User: The target is a MoaB/Mog domain-containing protein from Acidobacteriota.

Target sequence: MPPPYRAAIVTVSDSVAQGTREDRSGPAVRRVLEGAGWTIKSTEVLPDDFSLIRERLGALTSDVDVDAVFTTGGTGVGPRDRTPEATTSVMERSLPGVAEMMRREGMKKTPLAALSRAVAGVKGKVLLINLPGSPEGAEDSLRVILEVLPHAVDVVRGEPVHAPAAPATPESEAAPAAEPAEGSSA

Starting minibinder: GRILLKENDARGRVLFLLLPDPDDPDPDLPPSAERVVIAERKPDGQVYYRVHFVRTAADLEAVLAEV

The predicted pose of the binder on its target:
Amino acid sequence: MPPPYRAAIVTVSDSVAQGTREDRSGPAVRRVLEGAGWTIKSTEVLPDDFSLIRERLGALTSDVDVDAVFTTGGTGVGPRDRTPEATTSVMERSLPGVAEMMRREGMKKTPLAALSRAVAGVKGKVLLINLPGSPEGAEDSLRVILEVLPHAVDVVRGEPVHAPAAPATPESEAAPAAEPAEGSSA
Amino acid sequence: GRILLKENDARGRVLFLLLPDPDDPDPDLPPSAERVVIAERKPDGQVYYRVHFVRTAADLEAVLAEV
């Protein structure tokens, strides 16, 4: 049986952190992840402060009990938006295709998704993924990438790829066709 | 470095200093900027972080007096 995947959720918003607005995006991310069988290890709210975002992402990615950290907010072009830069300062390897999937699918609903500066990457054995700050945007973006996340976690941790089917069916096999290697004639 | 202070025993708040790191500067702030961060778990189950900039010893004392 595949192990449960574990997540931390970080809402980035000055107004939520100051208490002038309720956090609706963090809970939306939680609901999508829990619906997919993830365990939520922690949830927190940060203001749009570069150094604090960096510090918290560094701490969370050092936690042996976390497989992925999801942020929501701070990915636009506003003067206080710093989540992508803070995330980039922490990550060791980029996963640009993950962020591209979210932007491409988002642009099907609104061209304003093109203004997202969200990034995705890896620190040690932990994924870092930026999501939009609105509840609907965060949920939509997460659902776009949700199916590839278990494989990404498994590969980053050096684990065997687990079966994509429901856990009630233990049978798994495939006899993939052998592919001939083509050498360079250089 | 940074300094992490213990939780507040009266209100369940945790206070810590976020000190500048010359090897990893904040692009939005001068290199010497110091901040006091207050972390508090609220009834919705989330931990909320708030930042107070500290420019003088009086600023620091005022923040610590509220904790």

Expert: Every structure and outcome here comes from a computational prediction, with nothing measured in an assay.

User: How should the first step, binder mutations S32G and Y48V, rank against the start?

Expert: Above it in predicted binding, so this becomes the best design so far. On binder strand 4, Y48 rests against target V16 and V45, whereas V48 meets A17 and V45. Loop position 32 has no lasting contact either way. Binder L18, Q46 and V51 gain packing, while D26 loses some contacts. The smaller valine may let the sheet settle closer, but neither mutation is tested alone.

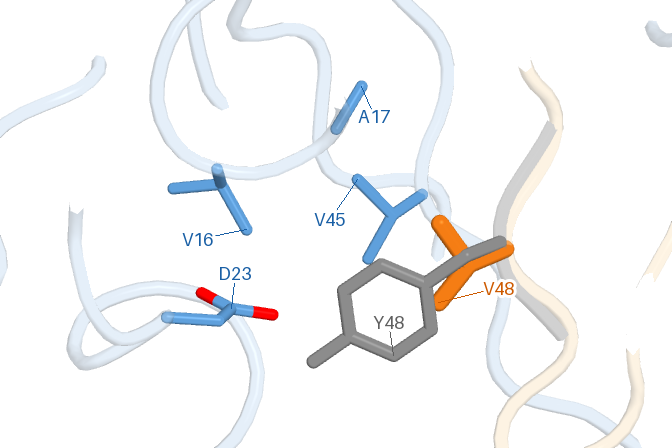
Y48V near target V16, A17, D23 and V45, with the old side chain gray, the new one orange and target residues blue. The close-ups each come from a single predicted structure, whose polar contacts are dashed; a bond that most other predictions lack is treated as absent in the text.

User: Were the binder to carry D26L and D28E, how would it fare?

Expert: Likely on par with the best design so far, which stays. In this binder loop, position 26 trades a hydrogen bond to target S51 for a backbone one to R82, and position 28 moves its salt bridge from target R82 to R80. Binder D21 gains packing as D24 loses its bridge to target R54, so the changes may cancel.

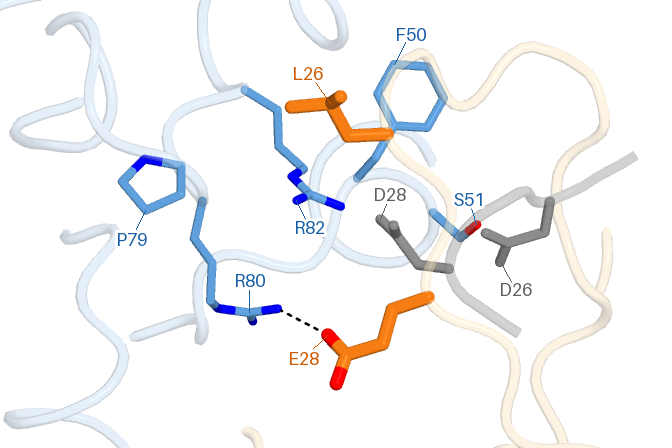
D26L and D28E near target F50, S51, R80 and R82.

User: Is G45L worth synthesizing for tighter binding?

Expert: Probably not; predicted binding looks unchanged, and it is left out. G45, on binder strand 4, only grazes target T43. L45 forms a backbone hydrogen bond with it, but the added side chain finds nothing to pack against.

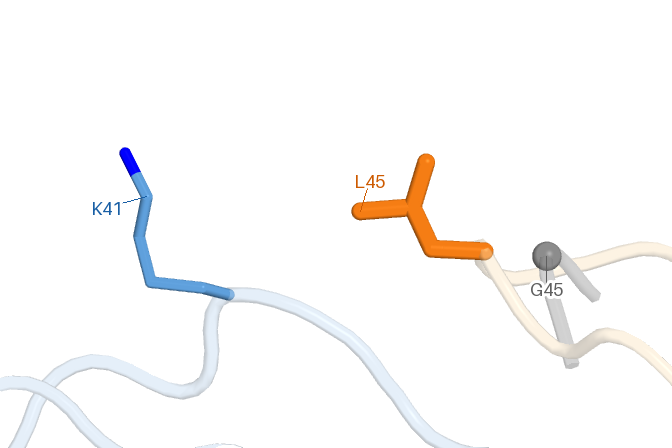
G45L beside target K41.

User: Does binding survive R35Y intact?

Expert: No, it is predicted to weaken sharply, so R35 stays. From binder strand 3, the arginine lies against target D49 and S51 and forms a salt bridge with D49. Tyrosine keeps the packing and offers D49 a hydrogen bond, which suggests that the positive charge is what matters.

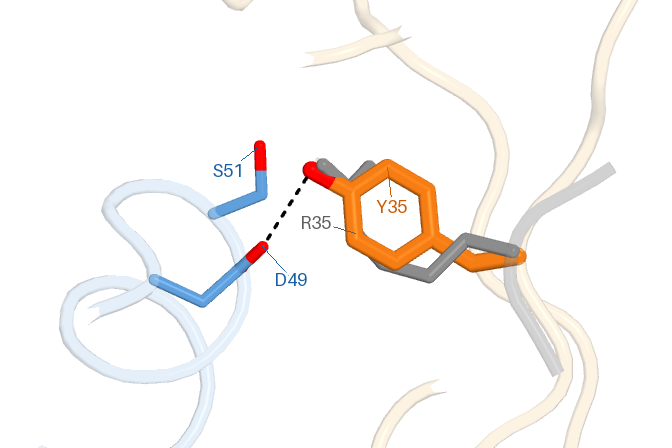
R35Y with target D49 and S51.

User: In what direction, if any, would Q46E with E66Q move binding?

Expert: Predicted binding stays put, and neither is kept. Q46, on binder strand 4, hydrogen-bonds to target D23 and lies along T43, E44 and V45. Glutamate keeps T43 and V45 but puts a like charge near D23, at no evident cost. Position 66, in the binder's helix, makes no stable contact in either form.

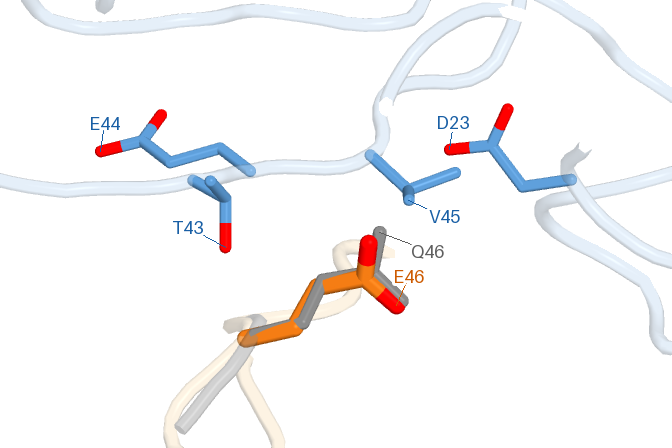
Q46E with target D23, T43, E44 and V45.

User: I'm tempted to drop Y49K with F53R from the panel. Would I miss a better binder?

Expert: No, drop it; predicted binding declines steeply. On binder strand 4, Y49 packs against target E44, L46, L52 and R56, hydrogen-bonds to R56 and pairs with the V45 backbone. Binder F53 only brushes target D49. The variant cannot be placed reliably, so its contacts are unknown. Lysine may suit that leucine patch poorly, though F53R could share the blame.

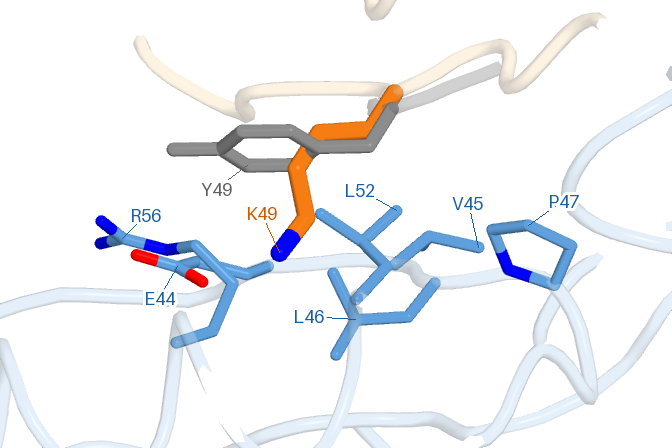
Y49K, with the variant laid onto the earlier design's pose, near target E44, L46, L52 and R56.

User: Where should Y49L rank against the best design so far?

Expert: Level with it in the predictions, so Y49 remains. Leucine gives up target E44 and the hydrogen bond to R56, but keeps the V45 backbone pairing and the packing with L46, L52 and R56. Hydrophobic bulk appears sufficient here, even without the ring and hydroxyl.

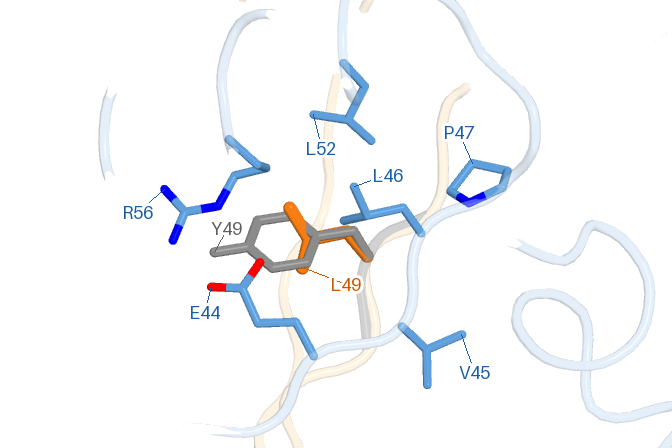
Y49L among target E44, V45, L46, L52 and R56.

User: How would the binder fare with D28T?

Expert: Likely about the same, and the mutation is not kept. Binder D28 forms a salt bridge with target R82, while threonine holds no lasting contact. The bridge seems dispensable in this design, although a new hydrogen bond from binder R35 to target S51 may compensate.

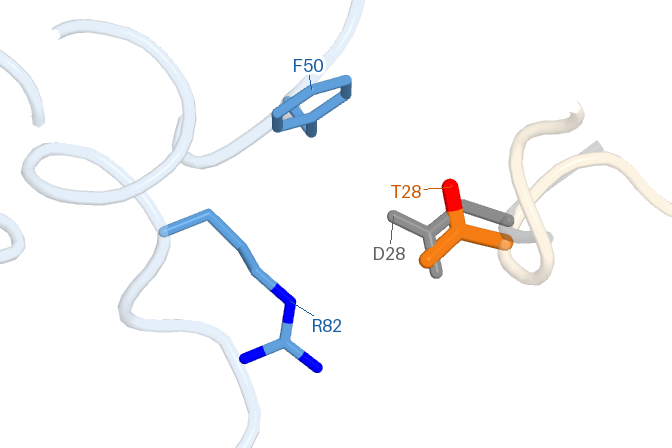
D28T near target F50 and R82.

User: Is L18M with D21S worth making if I want tighter binding?

Expert: Probably not; computed binding is similar, so both are set aside. On binder strand 2, methionine covers target S51, L52 and E55 just as leucine does, plausibly because both are hydrophobic and long enough. Binder D21, in a loop, has only a marginal contact with target R54 to lose.

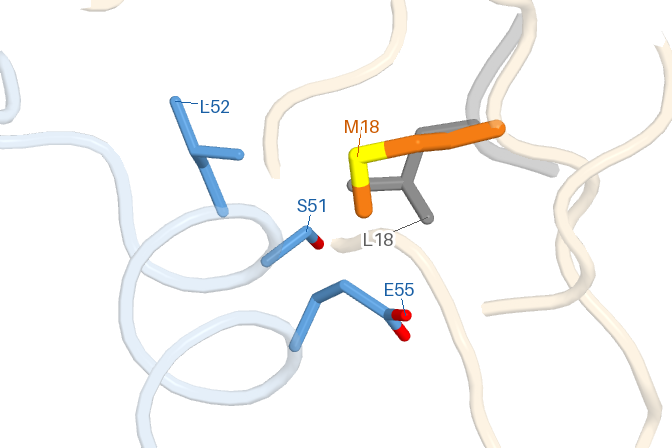
L18M against target S51, L52 and E55.

User: Does binding survive Q46E on its own?

Expert: Yes, it is predicted to stay intact, though with no gain Q46 remains. Glutamate again loses the hydrogen bond to target D23 and the packing with E44. This step suggests that E66Q is not masking a penalty in the earlier pair, and that the D23 bond contributes little.

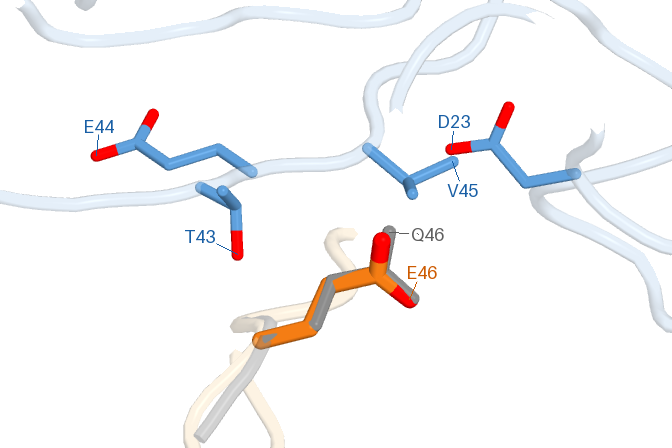
Q46E beside target D23, T43, E44 and V45.

User: Which way, if any, would L18V move binding?

Expert: Downward, by prediction, so L18 stays. Leucine reaches target S51, L52 and E55, while valine has no steady hold on any of them. Binder V51 also loses target L52. Since methionine keeps the leucine's contacts, valine is probably too short to span the gap to the target helix.

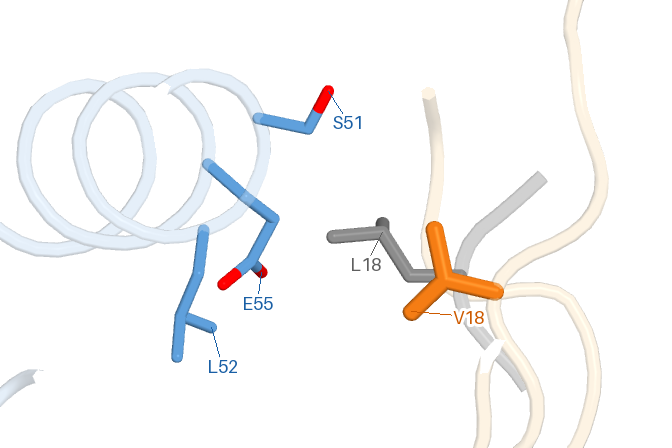
L18V facing target S51, L52 and E55.

User: Would skipping V37M with Q46M mean missing a better binder?

Expert: No, skip it; modelled binding declines. On binder strand 3, M37 touches target L52 as valine does. Binder M46 keeps target T43 and V45 but loses D23 and E44. Binder I3, L18 and R35 also shed some packing. Position 46 tolerates similar losses with glutamate, so crowding by M37 is plausible, but this step does not separate the two.

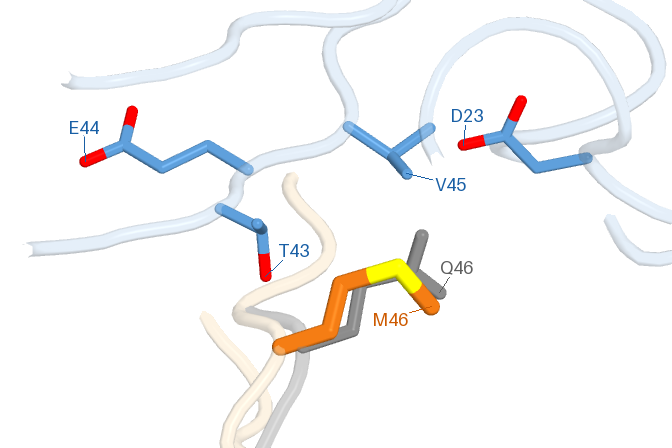
Q46M, with the old binder laid onto the new pose, near target D23, T43, E44 and V45.

User: How should D24I be ranked against the best design so far?

Expert: Above it in predicted binding, and it is carried forward. In the binder loop, D24 forms a salt bridge with target R54, whereas isoleucine packs against both F50 and R54. Binder P27 also settles onto target F50 and R82, and D28 onto target D49. Covering an aromatic ring and the arginine's hydrocarbon stem may be worth more than a charge pair that competes with water.

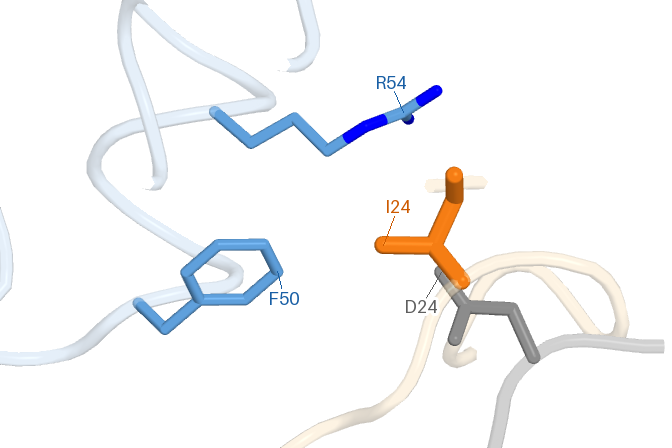
D24I with target F50 and R54.

User: Were that design to carry D28R, how would it fare?

Expert: Likely far worse, so D28 stays. The aspartate now bridges to target R80 and R82 and hydrogen-bonds to the F50 backbone, despite lying near D49. Arginine loses all those bonds and brings a positive charge near R80, while binder P27 comes off target F50 and R82. With neutral threonine tolerated before D24I, repulsion may be adding to the cost of the lost bonds.

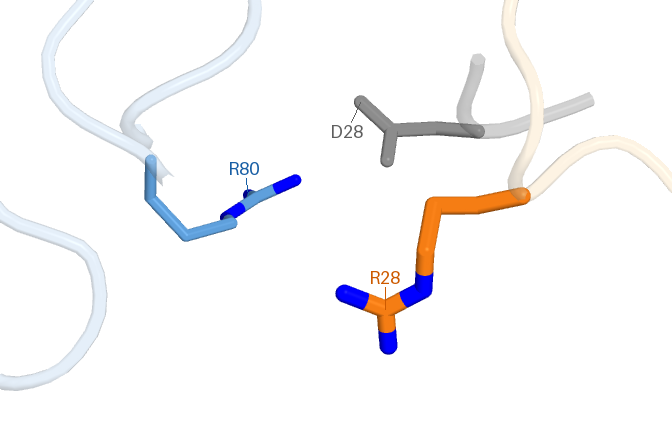
D28R near target R80, with the old binder laid onto the new pose.

User: Would Q46V be worth synthesizing to tighten binding?

Expert: Probably not; expected binding is unchanged, and it is not adopted. Valine still rests on target T43 and E44, but gives up V45 and the hydrogen bond to D23. Again, this binder position seems undemanding.

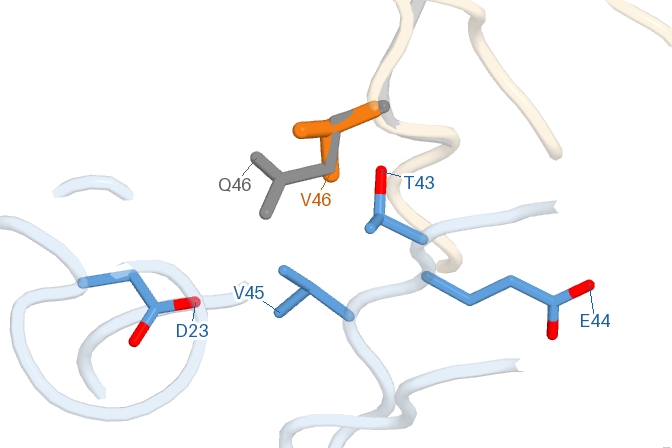
Q46V with target D23, T43, E44 and V45.

User: Does binding come through I24V intact?

Expert: Yes, intact in the predictions, though I24 is retained. Valine packs against target F50 and R54 just as isoleucine does, so a smaller branched hydrophobic residue appears to be enough.

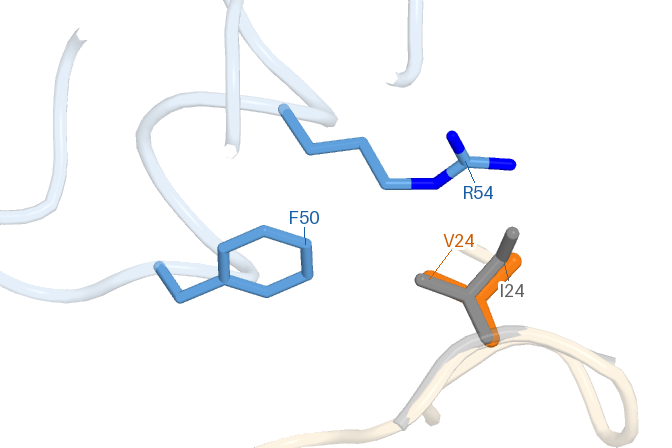
I24V against target F50 and R54.

User: In what direction, if any, would D28E with R35W shift binding?

Expert: Far downward, as modelled, and neither is kept. Binder E28 retains only the bridge to target R82. Binder W35 lies against target D49 and S51 without the arginine's salt bridge, and binder P27 and V51 lose packing. The earlier R35Y result points toward the missing charge, but the longer E28 may also fit the loop poorly now.

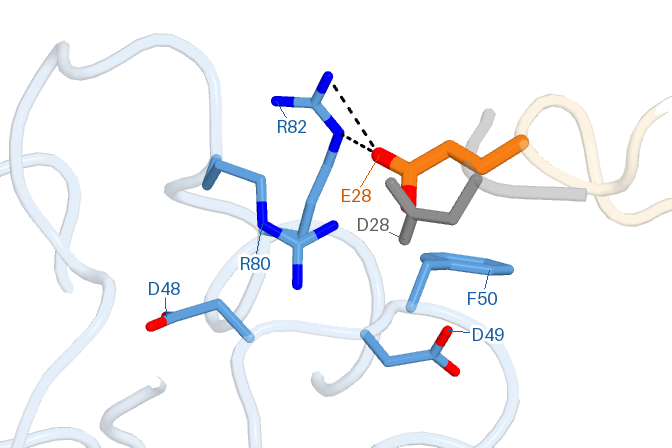
D28E near target D49, F50, R80 and R82.

User: I'm tempted to leave out D9P. Would I miss a better binder?

Expert: Yes, keep it; it is predicted to bind better. Neither residue at this binder loop position makes a lasting target contact. Elsewhere, binder R2 approaches the like-charged target R56, and binder I3 loses target E55. These contacts don't explain the gain; proline may stiffen the loop, but that is conjecture.

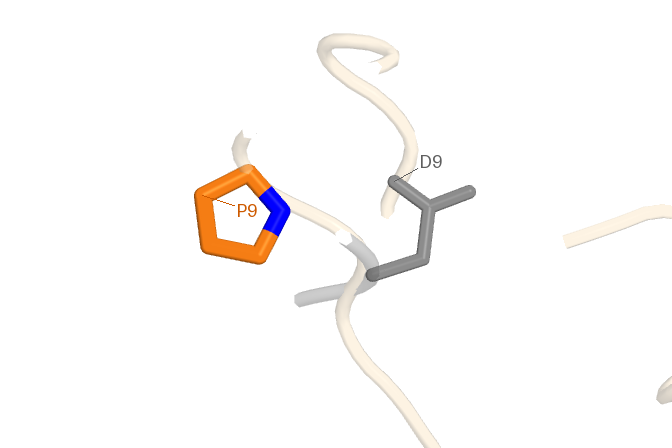
D9P, with the old binder laid onto the new pose and no target residue close enough to draw.

User: Which design ranks best overall?

Expert: The one carrying D9P, D24I, S32G and Y48V. It has a confidently modelled interface and is predicted to bind far better than the start.

Final sequence: GRILLKENPARGRVLFLLLPDPDIPDPDLPPGAERVVIAERKPDGQVVYRVHFVRTAADLEAVLAEV

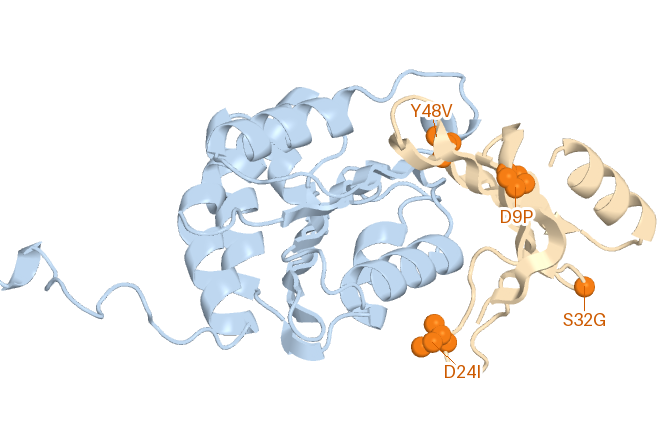
The whole final complex, with the target pale blue, the binder pale orange and side chains that differ from the start as orange spheres.

User: What does this target want from a binder?

Expert: The predictions favor a strand that pairs with the backbone of target T43 and V45, here through binder V47 and Y49, with hydrophobic side chains gathered around target L52. That means tyrosine or leucine at binder position 49, the reach of leucine or methionine at 18, and the valines retained at 37 and 51. Valine at 48 is favored at least alongside G32, while 46 accepts glutamine, glutamate or valine.

They also favor binder R35 opposite target D49, isoleucine or valine at 24 against target F50 and R54, and aspartate at 28 near target R80 and R82. Proline at 9 helps without touching the target. Avoid an uncharged aromatic at 35, a positive charge at 28 and a short side chain at 18, along with the pairs Y49K with F53R and V37M with Q46M.